The starting design was a 68-residue minibinder that lay with its first strand paired against a strand of its target, a CBS domain-containing protein from Haloarculaceae. All structures and changes in binding described here were computed, not measured.

Target sequence: MTETAVEEIMTTPVLTVAPDETLSDAAWAMRDTAIKSVAVIDADCEPVGILTSTDFVQLAADDVDPSETTVEERMTTTVETIGPDATVSEAATYLLDSGFNHIPVVDGDVVGILTTTDILRHTASTAPA

Starting binder sequence: SHINRMRIIIYVDGESYPVKLVYIREEYGSSFTWMAYRKKRRVKDDVILEKIDNELIGFVEDIDRRNQ

Folding the sequences together gives this model.
Amino acid sequence: MTETAVEEIMTTPVLTVAPDETLSDAAWAMRDTAIKSVAVIDADCEPVGILTSTDFVQLAADDVDPSETTVEERMTTTVETIGPDATVSEAATYLLDSGFNHIPVVDGDVVGILTTTDILRHTASTAPA
Amino acid sequence: SHINRMRIIIYVDGESYPVKLVYIREEYGSSFTWMAYRKKRRVKDDVILEKIDNELIGFVEDIDRRNQ
């Protein structure tokens, strides 16, 4: 029984930001693309975090100036990842159990982001017409 | 006009390529220019560059659609 691999349905290209960029610059990029999460990639191309729309909601609640605040100050740093060869079923289980809506897909480098929307879209696309 | 300087990762043939993308939205259209890297060096392989360009065209078309 063969299951679909994460790499077949994951979100690519991946929007990224550097940890020393301002939150204003990140918000601008996210708004223009309507992308809700970005991978944070350091100068050595290592994934060091994830920044989401929820982080900006908290920023606004804290009355913090995004033009003077860096991505690394507000990003989530303890990010679980999944491999591109992992099954969609495994990924779906993780997202349901964790309550997260996004998981970085990593194979040495970041190769994609898998979202609950990607899984839903896949499920819808396999339904009979 | 809008100018958006983005960093993205494109996955082609099992490899990740960091790309610096400049997206320009104007009154009657959009355009983009880009530079791709692998292991901190500019990508020069024309086959890979063509595949990256095709992915970027789709990415920009999605952005344009969302901003209609």

Binder residues R7 and I9 made backbone hydrogen bonds with target T16 and V14, while M6, I8 and I10 covered the target's P13 to L15 stretch. From the binder's helix, F59 and I63 rested against target P13, I35 and T33, and from its second strand, S16 met the target loop bearing D109 and V110. Each variant was made from, and compared with, the best design so far, called the parent.

The first variant combined R7M and F59S. R7 had formed a salt bridge with target E21, and F59 had touched target P13 and I35. With both replacements, binding was expected to decrease. The binder shifted, M7 pairing with target V14 instead of T16, and S59 reached only P13. Either replacement could have unsettled the strand register.

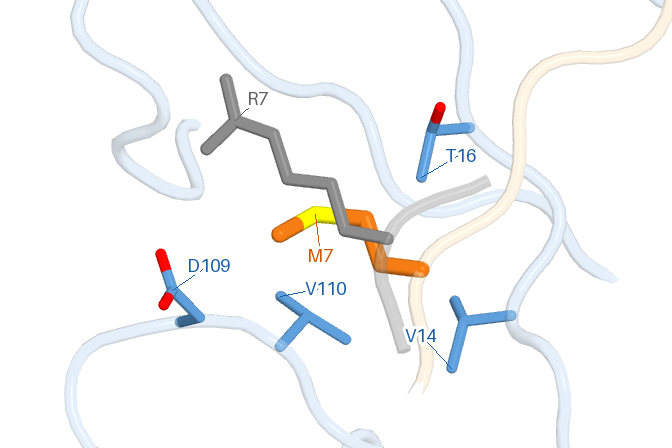
R7M near target V14, T16, D109 and V110, with the old binder laid onto the new pose, the old side chain gray, the new one orange and target residues blue. Here and below, any dashes link polar atoms that lie close in one sampled model; some don't hold up in repeat predictions, and the text doesn't count them.

Next came I8V with W34F. I8 had lain against target P13, V14 and L15, whereas W34 had no steady contact. Predicted affinity was similar to the parent's, and neither replacement was kept. Valine reached the same residues, suggesting that isoleucine's extra carbon was dispensable, and F34 stayed off the interface.

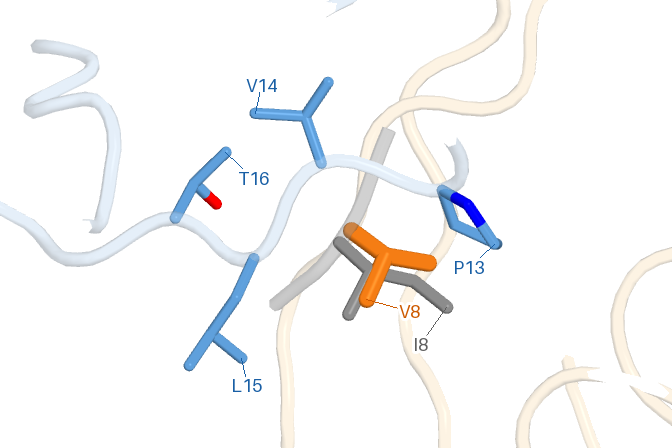
I8V beside target P13, V14, L15 and T16.

R7K changed the residue that bonded to target T16 through its backbone and to E21 through its charge. This variant was predicted to bind more tightly and became the parent. Lysine kept the T16 bonds and the positive charge, but the salt bridge was absent from this model, so the contacts did not explain the gain.

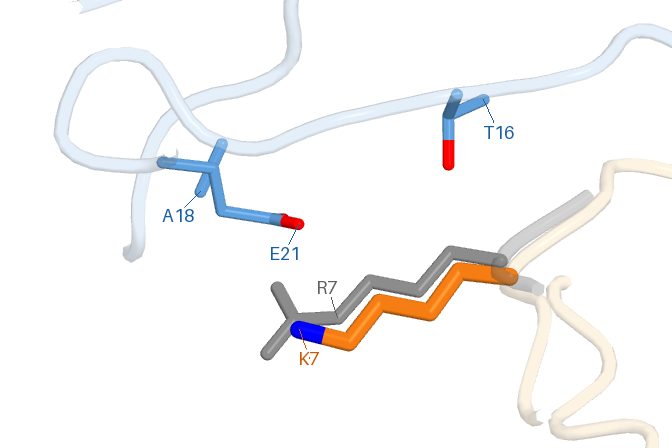
R7K with target T16, A18 and E21.

Y11E and F59L replaced two aromatic residues. Y11 had hydrogen-bonded to target E7 and leaned on M10 and V111, while F59 had spanned target P13 and I35. What the pair did was reduce predicted binding. E11 found no steady partner, L59 held only P13, and the binder shifted, parting K7 from target T16. Lost ring packing and repulsion from target E7 may both have contributed.

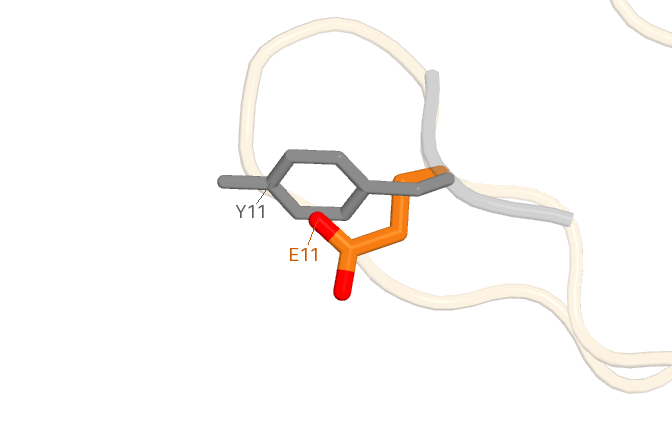
Y11E, with the old binder laid onto the new pose and no target residue near enough to draw.

I9V shortened a side chain that had rested on target T16 and V110. Binding was expected to stay level, and I9 was retained. Valine kept the backbone bond to target V14 and the T16 contact but lost V110, while binder K40 gained a salt bridge with target D44. A smaller nonpolar group apparently sufficed.

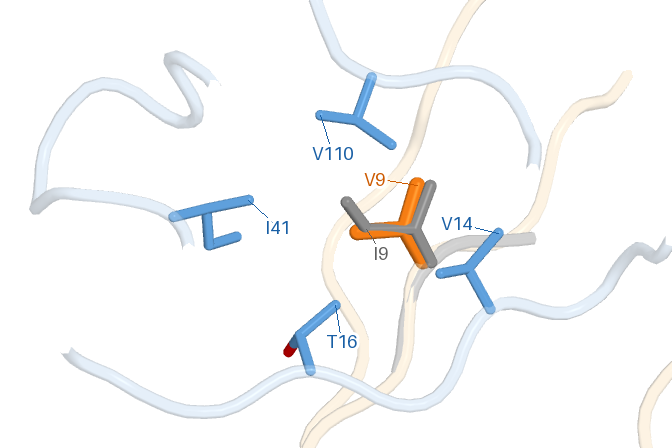
I9V among target V14, T16, I41 and V110.

S16K replaced the serine that had hydrogen-bonded to the backbone of target V110. Predicted affinity was far lower than the parent's, and the binder could not be placed with confidence. Although target D109 offered an opposite charge nearby, the site probably lacked room for a long side chain.

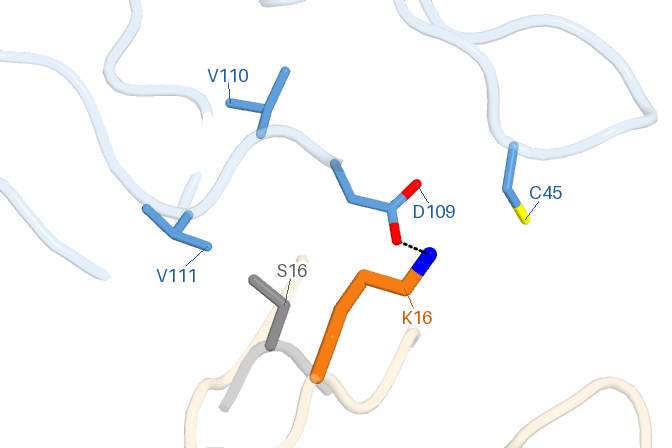
S16K with target C45, D109, V110 and V111.

I9S put a hydroxyl where isoleucine had touched target T16 and V110. The model flagged it as probably looser than the parent. Serine preserved the strand pairing and added a hydrogen bond to the V110 backbone, but gave up the packing. A polar bond, which must compete with water, seemed a poor trade for nonpolar contact here.

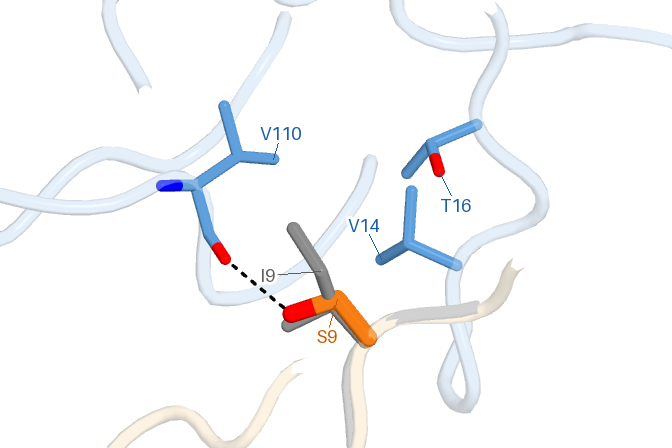
I9S beside target V14, T16 and V110.

I9E was then paired with R66L. I9 had sat against target T16 and V110, and R66 had bonded to the backbone of target T33 and touched A34. Their joint effect was to cut predicted binding sharply, leaving no reliable pose. Burying a charge at position 9 was a plausible cause, but could not be separated from the loss of R66.

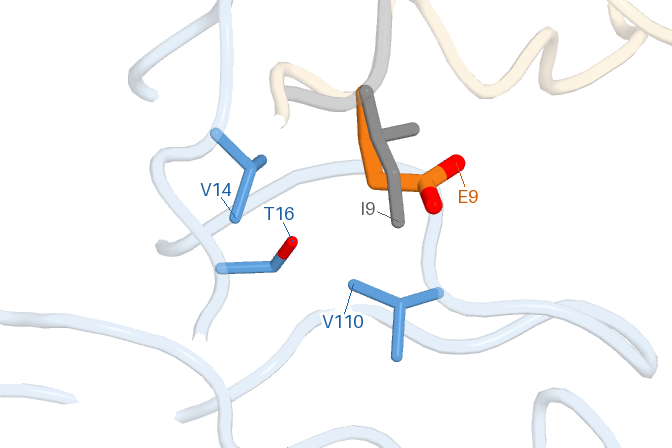
I9E near target V14, T16 and V110, with the variant laid onto the parent's pose.

F59L, now alone, removed the ring that had spanned target P13 and I35. Binding was expected to decrease relative to the parent. Leucine settled on target T33 instead, and binder M6 lost its contact with that residue. Hydrophobicity alone appeared insufficient without the reach and flat face of phenylalanine.

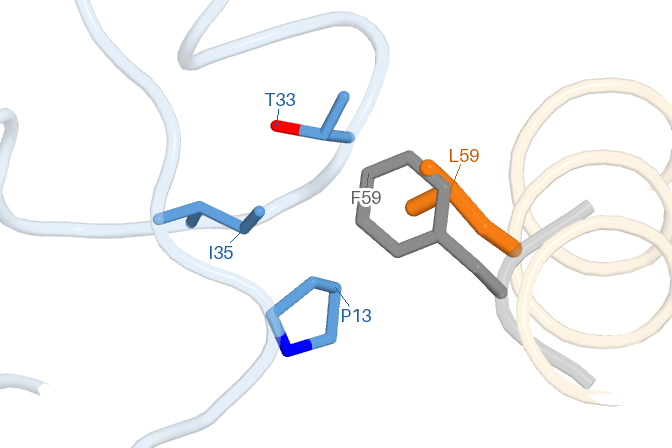
F59L with target P13, T33 and I35.

I63F enlarged a helix residue that had rested on target T33. Computed affinity was lower than the parent's. The ring touched both D32 and T33, but binder R66 lost its hydrogen bond to the T33 backbone. The added bulk may have disturbed the seating of the helix.

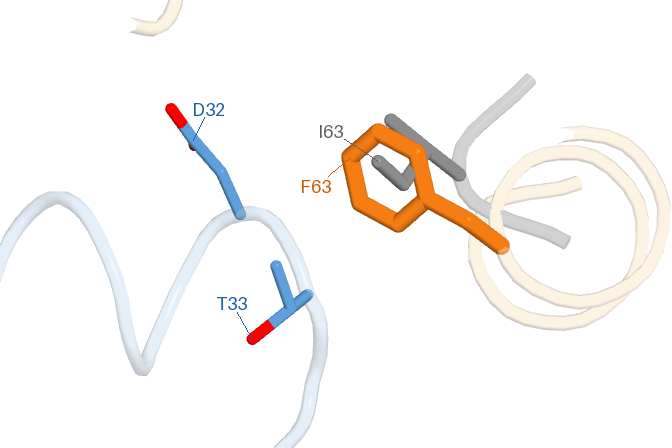
I63F beside target D32 and T33.

I10V trimmed a side chain that had touched target P13. It emerged from the calculation as probably tighter and was carried forward with K7. Valine still touched P13, so the contacts gave no clear reason, though a compact, beta-branched residue generally suits a strand.

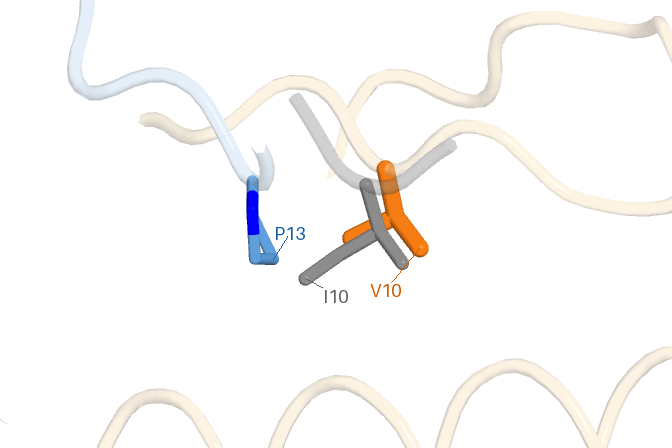
I10V against target P13.

K7L removed the charge from the residue paired with target T16. What this did, in the model, was reduce binding. Leucine made the same backbone bonds, which pointed to the side chain as the cause. Lysine may have benefited from attraction to target E21 even without a steady salt bridge.

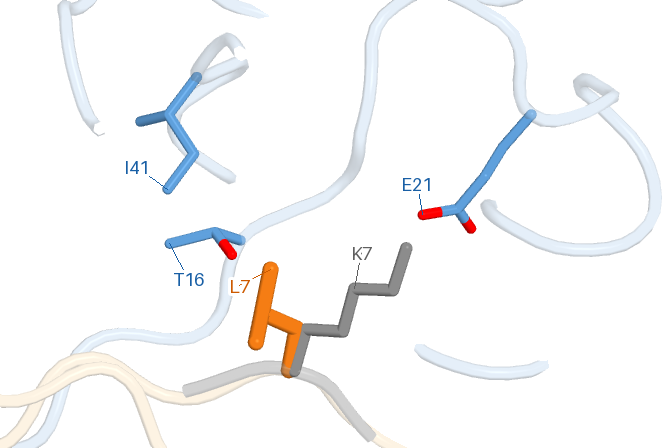
K7L with target T16, E21 and I41.

S16Y placed an aromatic ring where serine had bonded to the backbone of target V110. Binding was expected to fall far below the parent's. Tyrosine lay on target V111 without making that bond, and binder Y11 lost contact with target M10. As with lysine, a large residue seemed unable to reproduce serine's close approach.

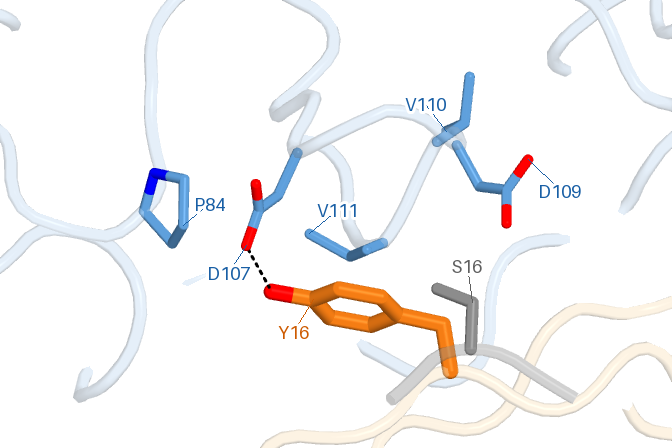
S16Y among target P84, D107, D109, V110 and V111.

N4T was combined with I8V. N4 had touched and hydrogen-bonded to target D32, and in this parent I8 touched only target V14. Predicted affinity was higher, and both replacements entered the parent. T4 preserved the D32 contacts, while V8 met P13, V14 and L15. Threonine's preference for strands and a closer valine fit were both plausible reasons. Neither was isolated, and I8V had earlier belonged to a neutral pair.

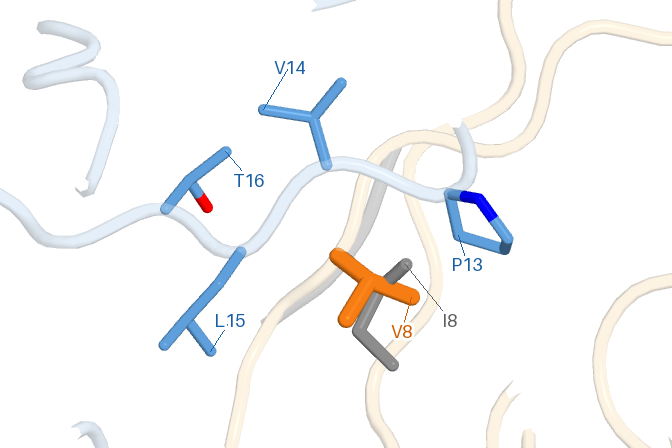
I8V with target P13, V14, L15 and T16.

P18F replaced a second-strand proline that had only grazed target C45. In predicted binding it was probably indistinguishable from the parent, and it was not kept. The ring lay against target I41 and C45, but extra contact at this patch apparently brought little net benefit.

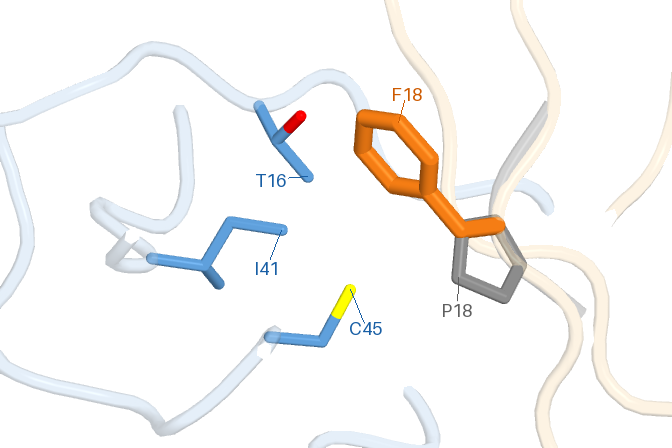
P18F near target T16, I41 and C45.

I63S put a small polar residue where isoleucine had met target T33. Its effect was to weaken modelled binding. Serine still touched T33, as binder F59 now did too, but presumably covered less of it. Taken with I63F, this suggested a preference for a nonpolar side chain of medium size.

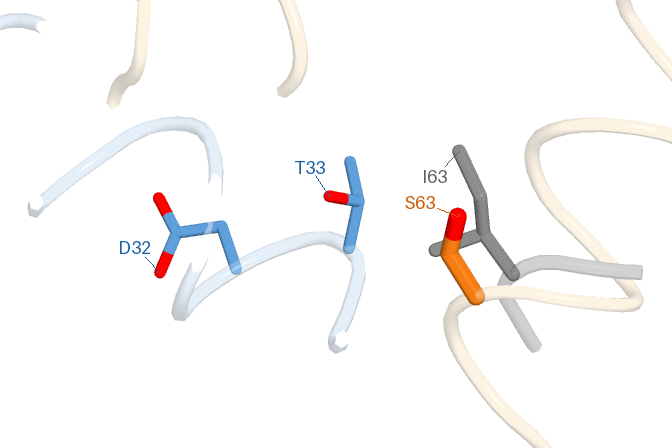
I63S beside target D32 and T33.

Y11W enlarged the ring that had bonded to target E7 and rested on M10 and V111. Binding was expected to remain about level, and tyrosine stayed. Tryptophan lost the hydrogen bond but touched target E7, M10, P84 and V111, while binder R66 lost a bond to the backbone of target A34. Broader packing may have offset these losses.

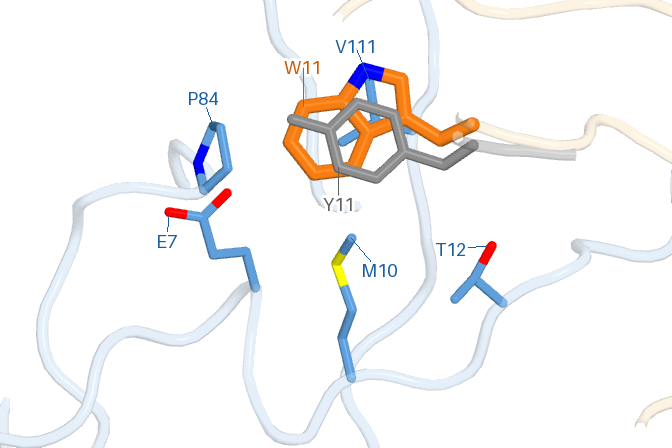
Y11W among target E7, M10, T12, P84 and V111.

Y23W and R38T altered residues that had only brushed target D32 and D109, respectively. Predicted affinity was lower than the parent's. W23 remained marginal, T38 had no steady contact, and binder R66 lost its bond to target A34. Removing a positive charge near D109 might have mattered, but such faint contacts did not settle the cause.

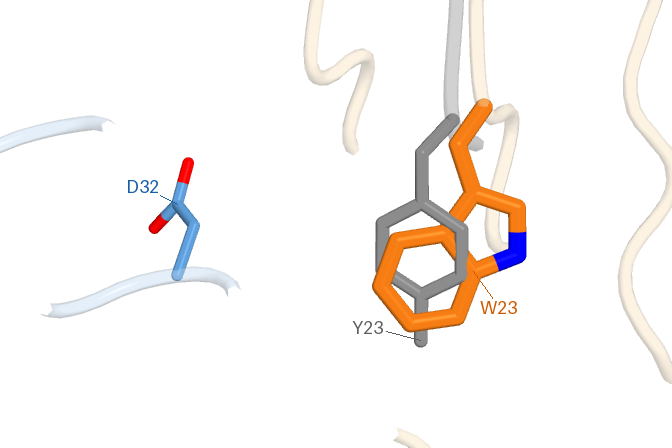
Y23W near target D32.

The best design therefore carried N4T, R7K, I8V and I10V, all conservative replacements in the first strand. It was predicted to bind far better than the start, and its confidently modelled interface included a salt bridge from binder K7 to target E21.

Final binder sequence: SHITRMKVIVYVDGESYPVKLVYIREEYGSSFTWMAYRKKRRVKDDVILEKIDNELIGFVEDIDRRNQ

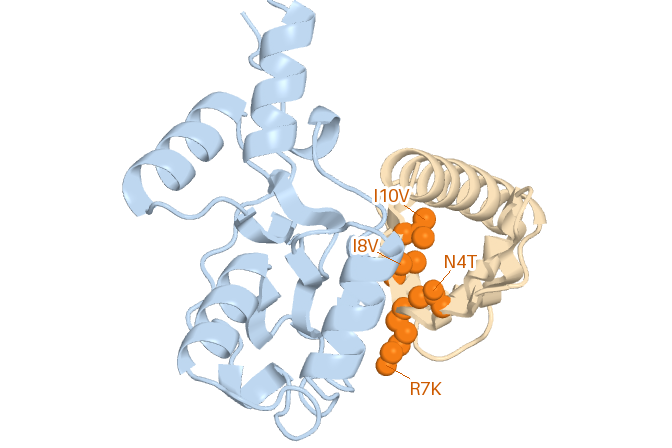
The whole final complex, with the target pale blue, the binder pale orange and side chains that differ from the start as orange spheres.

The predictions favored a binder strand paired with target V14 and T16 and furnished with compact side chains: valine at binder positions 8 and 10 over target P13 to L15, isoleucine or valine at 9, and, alongside V8, threonine at 4 bonding to target D32. Lysine was the best residue tried at 7, near target E21. Around this strand they favored tyrosine or tryptophan at 11 against target M10 and V111, serine at 16 for the backbone of target V110, phenylalanine at 59 across target P13 and I35, and isoleucine at 63 on target T33, with binder R66 bonding to the backbone nearby. They disfavored large residues at 16 most clearly, along with polar residues at 9, loss of the charge at 7 or the ring at 59, and either a bulky ring or a small polar group at 63.